Mutations in a minibinder against an SCP2 domain-containing protein

Target sequence: MATIEECRAALEKLSDNMQHAEGDVRTAAALDRSVSCHITDLDVTFAGRLQGGRIHVHDTIQGPPSEKAQIRLAMTGDDLVALVGGELHFAKAWGSGRVKLHAGVRDLLVLRKLL

Starting binder sequence: DDDEEEVEALLRWAERKEEAADDAIERLLEERGDDDDVEITPNGGGDVAAAGAVVFKFMNALFNPQ

A model of the two together, with the target as the first chain:
């Protein structure tokens, strides 16, 4: 079972990976969206902001997210580490229900127009 | 291996759904309003799936940049 510190390190690595990204991820560097990642087995939420092609985690909250982020993820800590490490493909995890993704309808429109 | 086939199938599915995304988002705005929250899953209804394909492709590229 991944620890909180391992999950935090994974998010930092994900942010670093974004800086080397191309295509749609690079275009999305113009995004400015609040984000949260609820680690379901630890019952901890990392709240942050996707901005300037980076993820800035500004809070670690006990339990589920206390504020409604514009993009919300939920997964186990082991899955987060595996996703960032390349051992687990996001498509497979999302398609099988291991990763939950929520967004508001208006936020879908904004993402569509940018991509 | 088998994981790559599943990933490719979902990406092709998402490309097909994305073609309908603009109309699907417009319908969702009419039905649920701007503030309504949706769980984005491949198992959702047609409009949710089509609208969500955009977010899915973005998130997939985010985690798997190559």
């Amino acid at each position: 079972m991944a620890t909180i510190e391992e999950c935090r390190a994974a998010l930092e690595k994900l942010s670093d990976n974004m800086q080397h990204a191309e295509g749609d991820v690079r275009t999305a560097a113009a995004l400015d969206r609040s984000v949260s990642c609820h680690i379901t087995d630890l019952d901890v939420t990392f709240a942050g902001r996707l901005q300037g092609g980076r993820i800035h985690v500004h809070d670690t909250i006990q339990g589920p997210p206390s504020e409604k982020a514009q993009i919300r993820l939920a997964m186990t800590g082991d899955d987060l580490v595996a996703l960032v490490g390349g051992e687990l493909h996001f498509a497979k995890a999302w398609g099988s229900g291991r990763v939950k993704l929520h967004a508001g309808v208006r936020d879908l429109l904004v993402l569509r127009k940018l991509l | 291996d088998d994981d790559e086939e599943e990933v490719e199938a979902l990406l092709r599915w998402a490309e097909r759904k994305e073609e309908a995304a603009d109309d699907a988002i417009e319908r969702l705005l009419e039905e649920r309003g701007d503030d309504d929250d949706v769980e984005i899953t491949p198992n959702g209804g047609g409009d949710v799936a089509a609208a969500g394909a955009v977010v899915f492709k973005f998130m997939n590229a985010l985690f798997n940049p190559q």

All structures and binding effects described here, however plausible, are computed predictions and have not been measured.

1. The first candidate puts V38W, I40F and N60L into the starting design, the initial baseline. V38, in the binder's strand, pairs backbones with target A103. I40, in the following loop, makes backbone hydrogen bonds to target W94 and L101 and rests against both and L108. N60, in helix 2, hydrogen-bonds to target A91's backbone. The variant's predicted hold on the target is about as firm as the baseline's, and the baseline stays. W38 adds target V105, F40 exchanges its W94 and L101 packing for A103, and L60 loses its hydrogen bond. The backbone bonds at 38 and 40 survive, which may explain the tolerance.

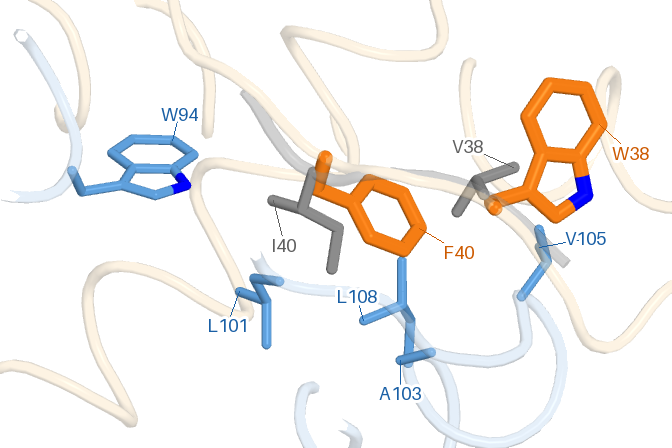
Binder I40F and V38W with target W94, L101, A103, V105 and L108, showing old side chains in gray, new ones in orange and target residues in blue. Each close-up shows one of several predicted models, with close polar atoms joined by dashes; the discussion ignores those that don't recur across predictions.

2. I40F is next paired with F58L. In the binder's helix 2, F58 lies against target A28, L31, L50 and L115. The pair seems inconsequential for predicted binding and is not kept. F40 behaves as before, while L58 gives up target L31 and L50 and picks up L111. This nonpolar patch apparently does not require an aromatic ring.

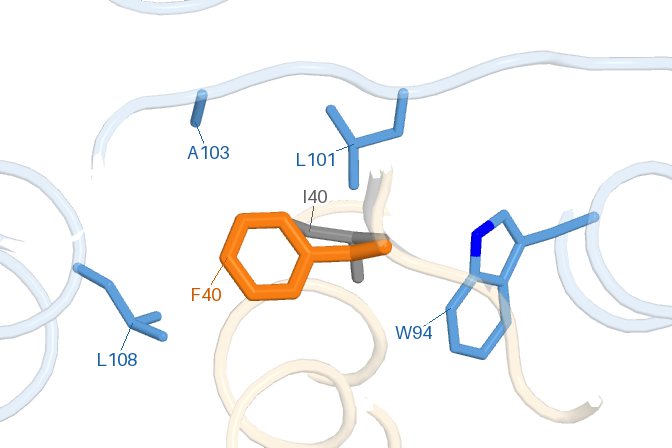
Binder I40F with target W94, L101, A103 and L108.

3. The same two nonpolar binder residues, I40 by target L101 and F58 by target L115, now receive I40L and F58I. The modelling suggests a more potent binder, which becomes the baseline. L40 retains its backbone bonds and its packing on target L101 and L108. I58 touches target D24, V25, A28, L111 and L115. Branched aliphatic side chains may fit these surfaces well, though neither mutation is tested alone.

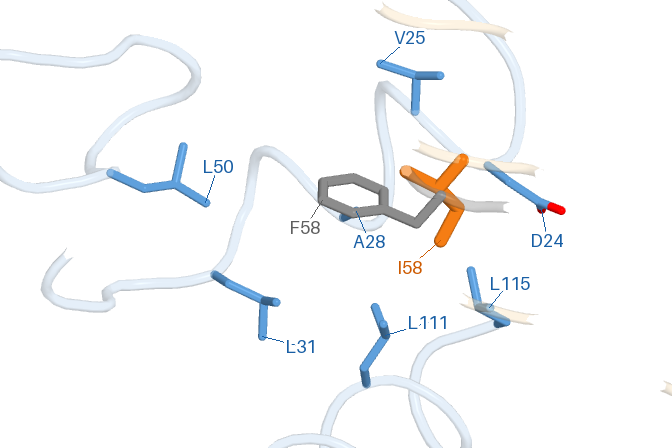
Binder F58I with target D24, V25, A28, L31, L50, L111 and L115.

4. This candidate combines E39D, L40M and P65T. Binder E39, in the strand, forms a salt bridge with target K100 and touches H102. L40 meets target L101 and L108, and P65, near the C-terminus, grazes target N17. The predicted verdict is detrimental, so all three are dropped. The shorter D39 hydrogen-bonds to target H102 but loses K100, M40 shifts from L108 toward H102 and A103, and T65 meets target V25. The new contacts may not make up for the lost ones.

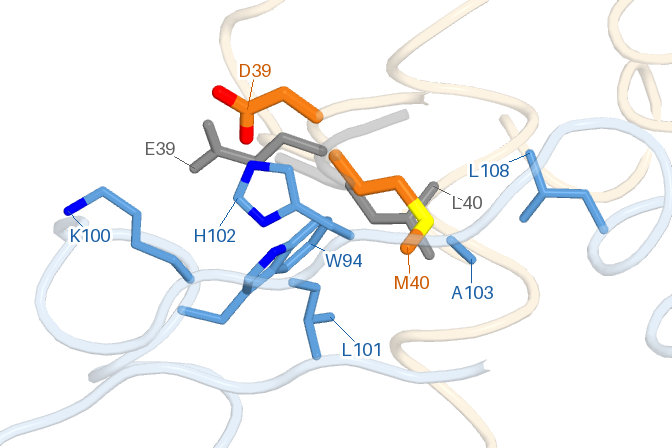
Binder L40M and E39D with target W94, K100, L101, H102, A103 and L108.

5. D37W accompanies L40V and P65S, which revisit the binder residues by target L108 and N17. D37, in the strand, forms salt bridges with target K68 and R72. The candidate is predicted to underperform the baseline, which stands. W37 spreads over target K68, R72 and H102 through G104, but cannot pair charges. V40 no longer reaches target L108, and S65 touches N17 and V25. Broader contact is probably a poor exchange for an acid beside these basic residues.

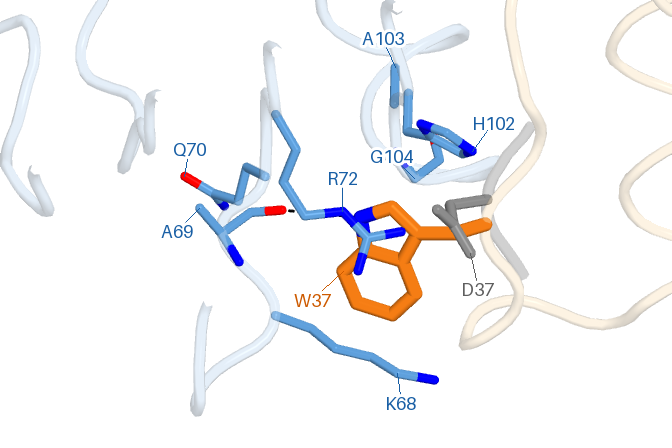
Binder D37W with target K68, A69, Q70, R72, H102, A103 and G104.

6. The mutations here are D36M and G52Y. Binder D36, in the loop before the strand, pairs backbones with target V105, and G52, in helix 2, sits at the edge of target W94. The computed hold is looser than the baseline's, and neither is retained. M36 makes a backbone bond to target R72 instead, and Y52 leans on L108. Candidates 1 and 2 lose the V105 bond without evident cost, so crowding by the tyrosine is a possible cause.

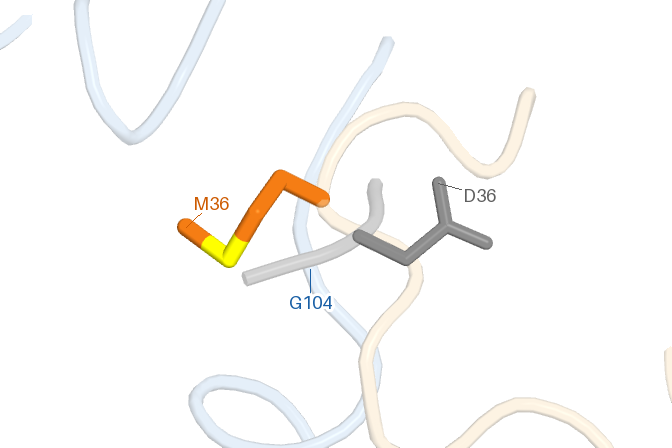
Binder D36M with target G104.

7. L10M and E18I in the binder's helix 1 are joined by D36A. L10 touches target A91, E18 forms a salt bridge with target R112, and D36 has its backbone bond to V105. The set appears favorable to predicted binding and becomes the baseline. M10 extends over target A91, W94 and G95, and A36 keeps its bond while adding packing on V105. I18 only brushes R112, and binder E39 loses its bridge to target K100. Added nonpolar contact plausibly outweighs both lost bridges.

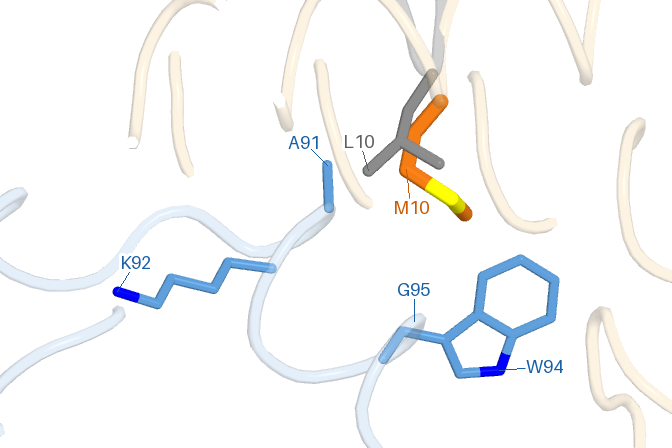
Binder L10M with target A91, K92, W94 and G95.

8. L28E and V38T change binder residues that both rest on target V105, one from helix 1 and one from the strand. The pair is predicted to make the binder far less potent and is discarded. E28 still contacts V105, while T38 keeps only its backbone bond to target A103. Placing a charge and a hydroxyl near this nonpolar side chain likely costs hydration without supplying good partners.

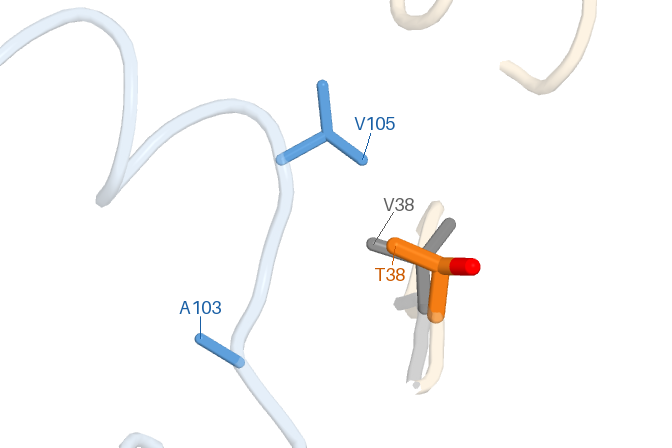
Binder V38T with target A103 and V105.

9. V38L comes with A53P. Binder V38 contacts target A103 and V105, and A53, in helix 2, lies marginally against W94. The computed verdict is detrimental, leaving the baseline unchanged. L38 preserves the valine's contacts, but P53 has no stable partner, and binder helix 1 loses some packing on target A91, K92 and W94. Proline lacks the amide hydrogen used in helical bonding, making it the likelier culprit.

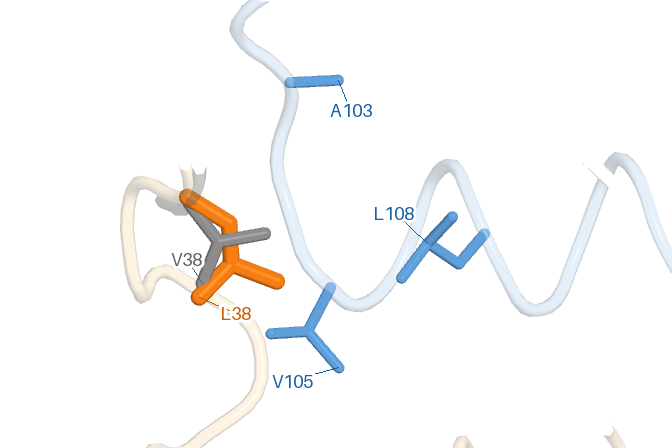
Binder V38L with target A103, V105 and L108.

10. This candidate carries D34E and N60T. Binder D34, in the loop before the strand, has a salt bridge with target R106, while N60 now only skims target F90 and A91. It is predicted to outbind the baseline and replaces it. E34 lies along R106 and pairs backbones with it, and neighboring binder D35 takes over the salt bridge. T60 remains peripheral, although binder N64 gains contact with target H89. A better-seated loop may account for the gain.

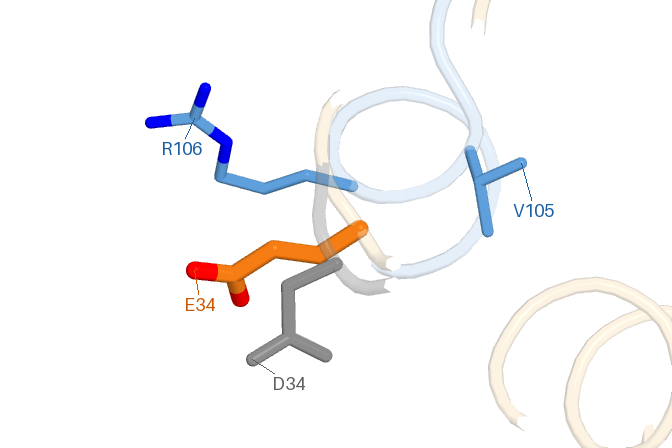
Binder D34E with target V105 and R106.

11. I25M and L28F both fall in the binder's helix 1. I25 sits against target L108, L109 and R112, and L28 lightly touches V105 and L108. Against the baseline, the predicted hold is much looser, and the pair is set aside. M25 loses R112, F28 settles on V105, and binder V54 and K57 lose target L115. The altered shapes may disturb how the two binder helices sit together, although these modest contact changes hardly explain so large a drop.

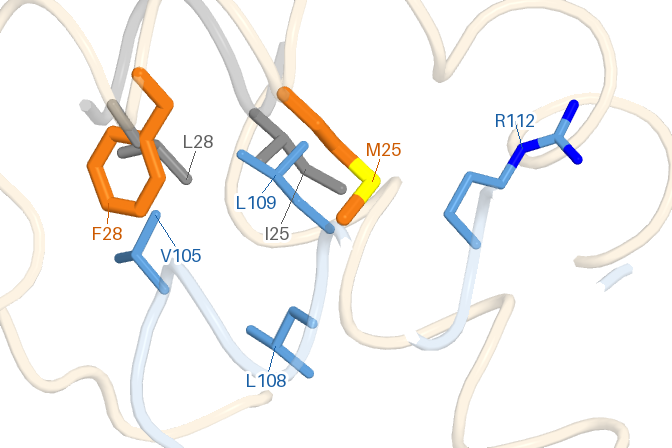
Binder I25M and L28F with target V105, L108, L109 and R112.

12. I18E restores a starting residue in helix 1, alongside D22P. Binder I18 grazes target R112 and L115, while D22 forms a salt bridge with R112. The pair seems unfavorable to predicted binding and is not adopted. E18 does not recover its original bridge, and P22 merely touches R112. The arginine thus loses its acidic partner, and a mid-helix proline probably adds strain.

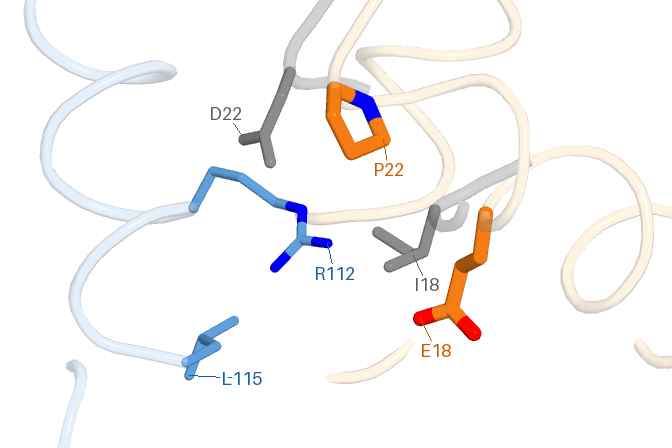
Binder D22P and I18E with target R112 and L115.

13. The next mutations are F56K and N64L. Binder F56, in helix 2, nestles against target F90, A91 and W94. N64, just past that helix, touches target H89 and hydrogen-bonds to F90's backbone. The model indicates a far less potent binder, so the baseline remains. K56 keeps A91 and W94 but loses F90, and L64 has no lasting contact. Putting a charge in an aromatic cluster and removing a polar anchor could each be costly.

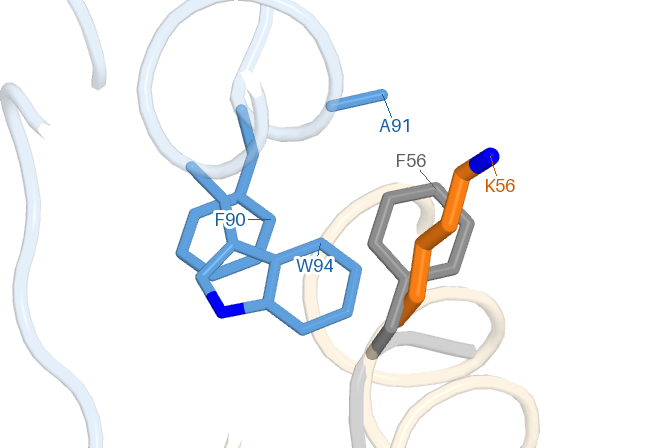
Binder F56K with target F90, A91 and W94.

14. D22Y, L40F and F63M are tried together. Binder D22 pairs with target R112, L40 rests on L101 and L108, and F63, in helix 2, fits among target L14, L83, V84 and F90. The predicted effect is detrimental, and none is kept. Y22 touches target L109, R112 and K113 without a salt bridge, F40 adds A103 and V105, and M63 loses V84. Since F40 appears harmless in candidates 1 and 2, the lost charge pair or lost ring is more suspect.

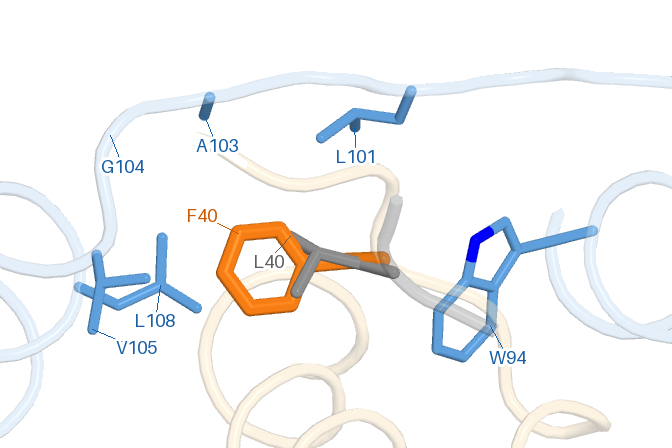
Binder L40F with target W94, L101, A103, G104, V105 and L108.

15. D1N, D2S and E6V alter the binder's N-terminal end. D1 and D2 make no sustained target contact, and E6 just reaches target K92. This binder is expected to outbind the baseline and takes its place. None of the new residues holds a target contact, and binder D35 loses its bridge to target R106. The contacts do not explain the gain, though reduced repulsion within a very acidic stretch might contribute.

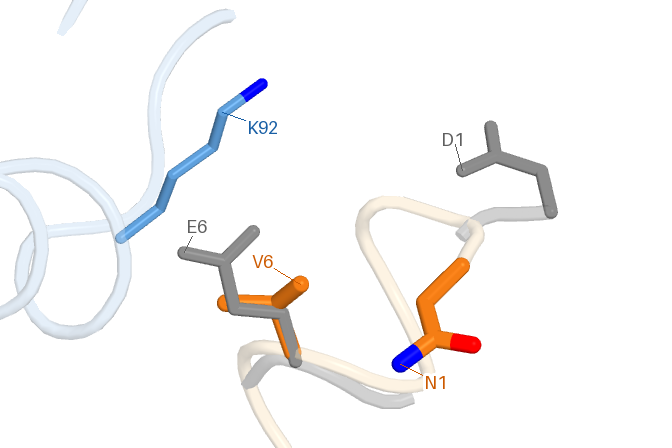
Binder E6V and D1N with target K92.

16. D22I is combined with L62M. Binder D22 bridges to target R112, and L62, in helix 2, lies against target M18, A28 and L50. The modelled hold is looser than the baseline's, and the pair is dropped. I22 touches R112 without balancing its charge, and M62 loses A28. As in candidates 12 and 14, losing the acid at 22 may matter, though other mutations always accompany it.

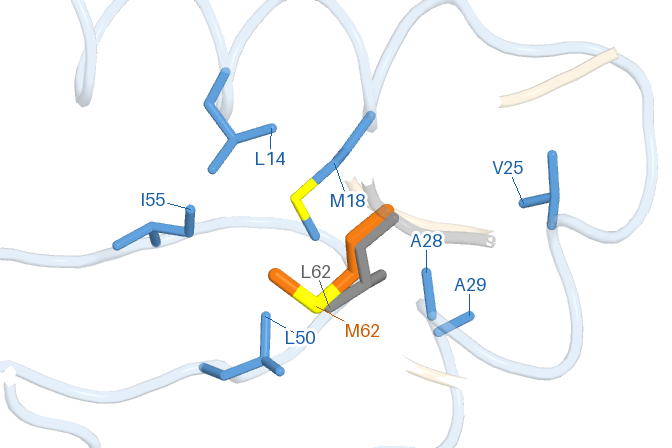
Binder L62M with target L14, M18, V25, A28, A29, L50 and I55.

17. This candidate introduces D37P and G52Q. Binder D37 touches target K68 and H102 and bridges to R72, while G52 borders W94. The pair appears strongly unfavorable to predicted binding and is not retained. P37 makes only glancing contacts, and Q52 presses on target W94. Proline removes the charge pair and may distort the strand. As in candidate 6, a side chain at 52 may also crowd the interface.

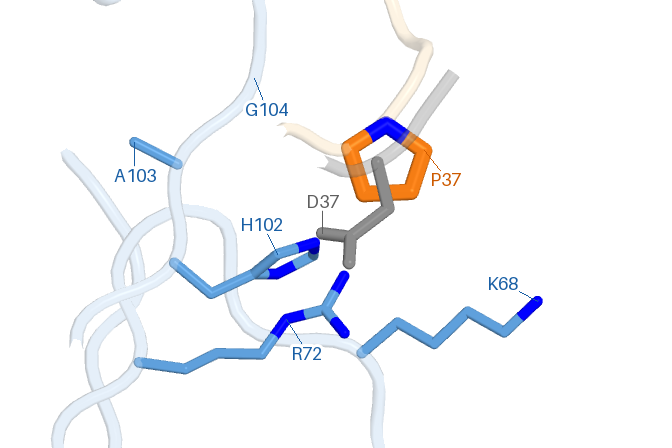
Binder D37P with target K68, R72, H102, A103 and G104.

Candidate 15 is the best overall. It carries D1N, D2S, E6V, L10M, E18I, D34E, D36A, I40L, F58I and N60T, and is predicted to bind far better than the starting design, with a confidently modelled interface.

Final binder sequence: NSDEEVVEAMLRWAERKIEAADDAIERLLEERGEDADVELTPNGGGDVAAAGAVVFKIMTALFNPQ

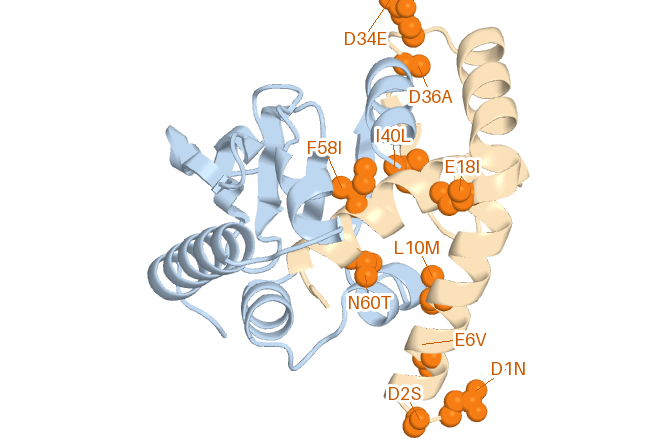
The whole final complex, with the target in pale blue, the binder in pale orange and side chains that differ from the start as orange spheres.

The predictions favor a nonpolar core on the binder's helix 2: aromatic F56 against target F90 and W94, aromatic F63 among target L14, L83 and V84, and aliphatic or methionine side chains at 54, 55, 58, 59 and 62. From helix 1, they favor M10 beside target W94, I25 against target L108 and L109, and leucine at 28. Binder positions 34, 36, 38 and 40 pair backbones with target R106, V105, A103 and L101, with a nonpolar residue preferred at 38 and leucine at 40. Around this core, the favored designs keep acids at 22 and 37 for target R112 and R72, and N64 for target F90's backbone.

The predictions argue against proline at binder positions 22, 37 and 53, polar or charged replacements at 28, 38 and 56, and large side chains at 52. Because every candidate changes several residues, these preferences are inferred from combinations.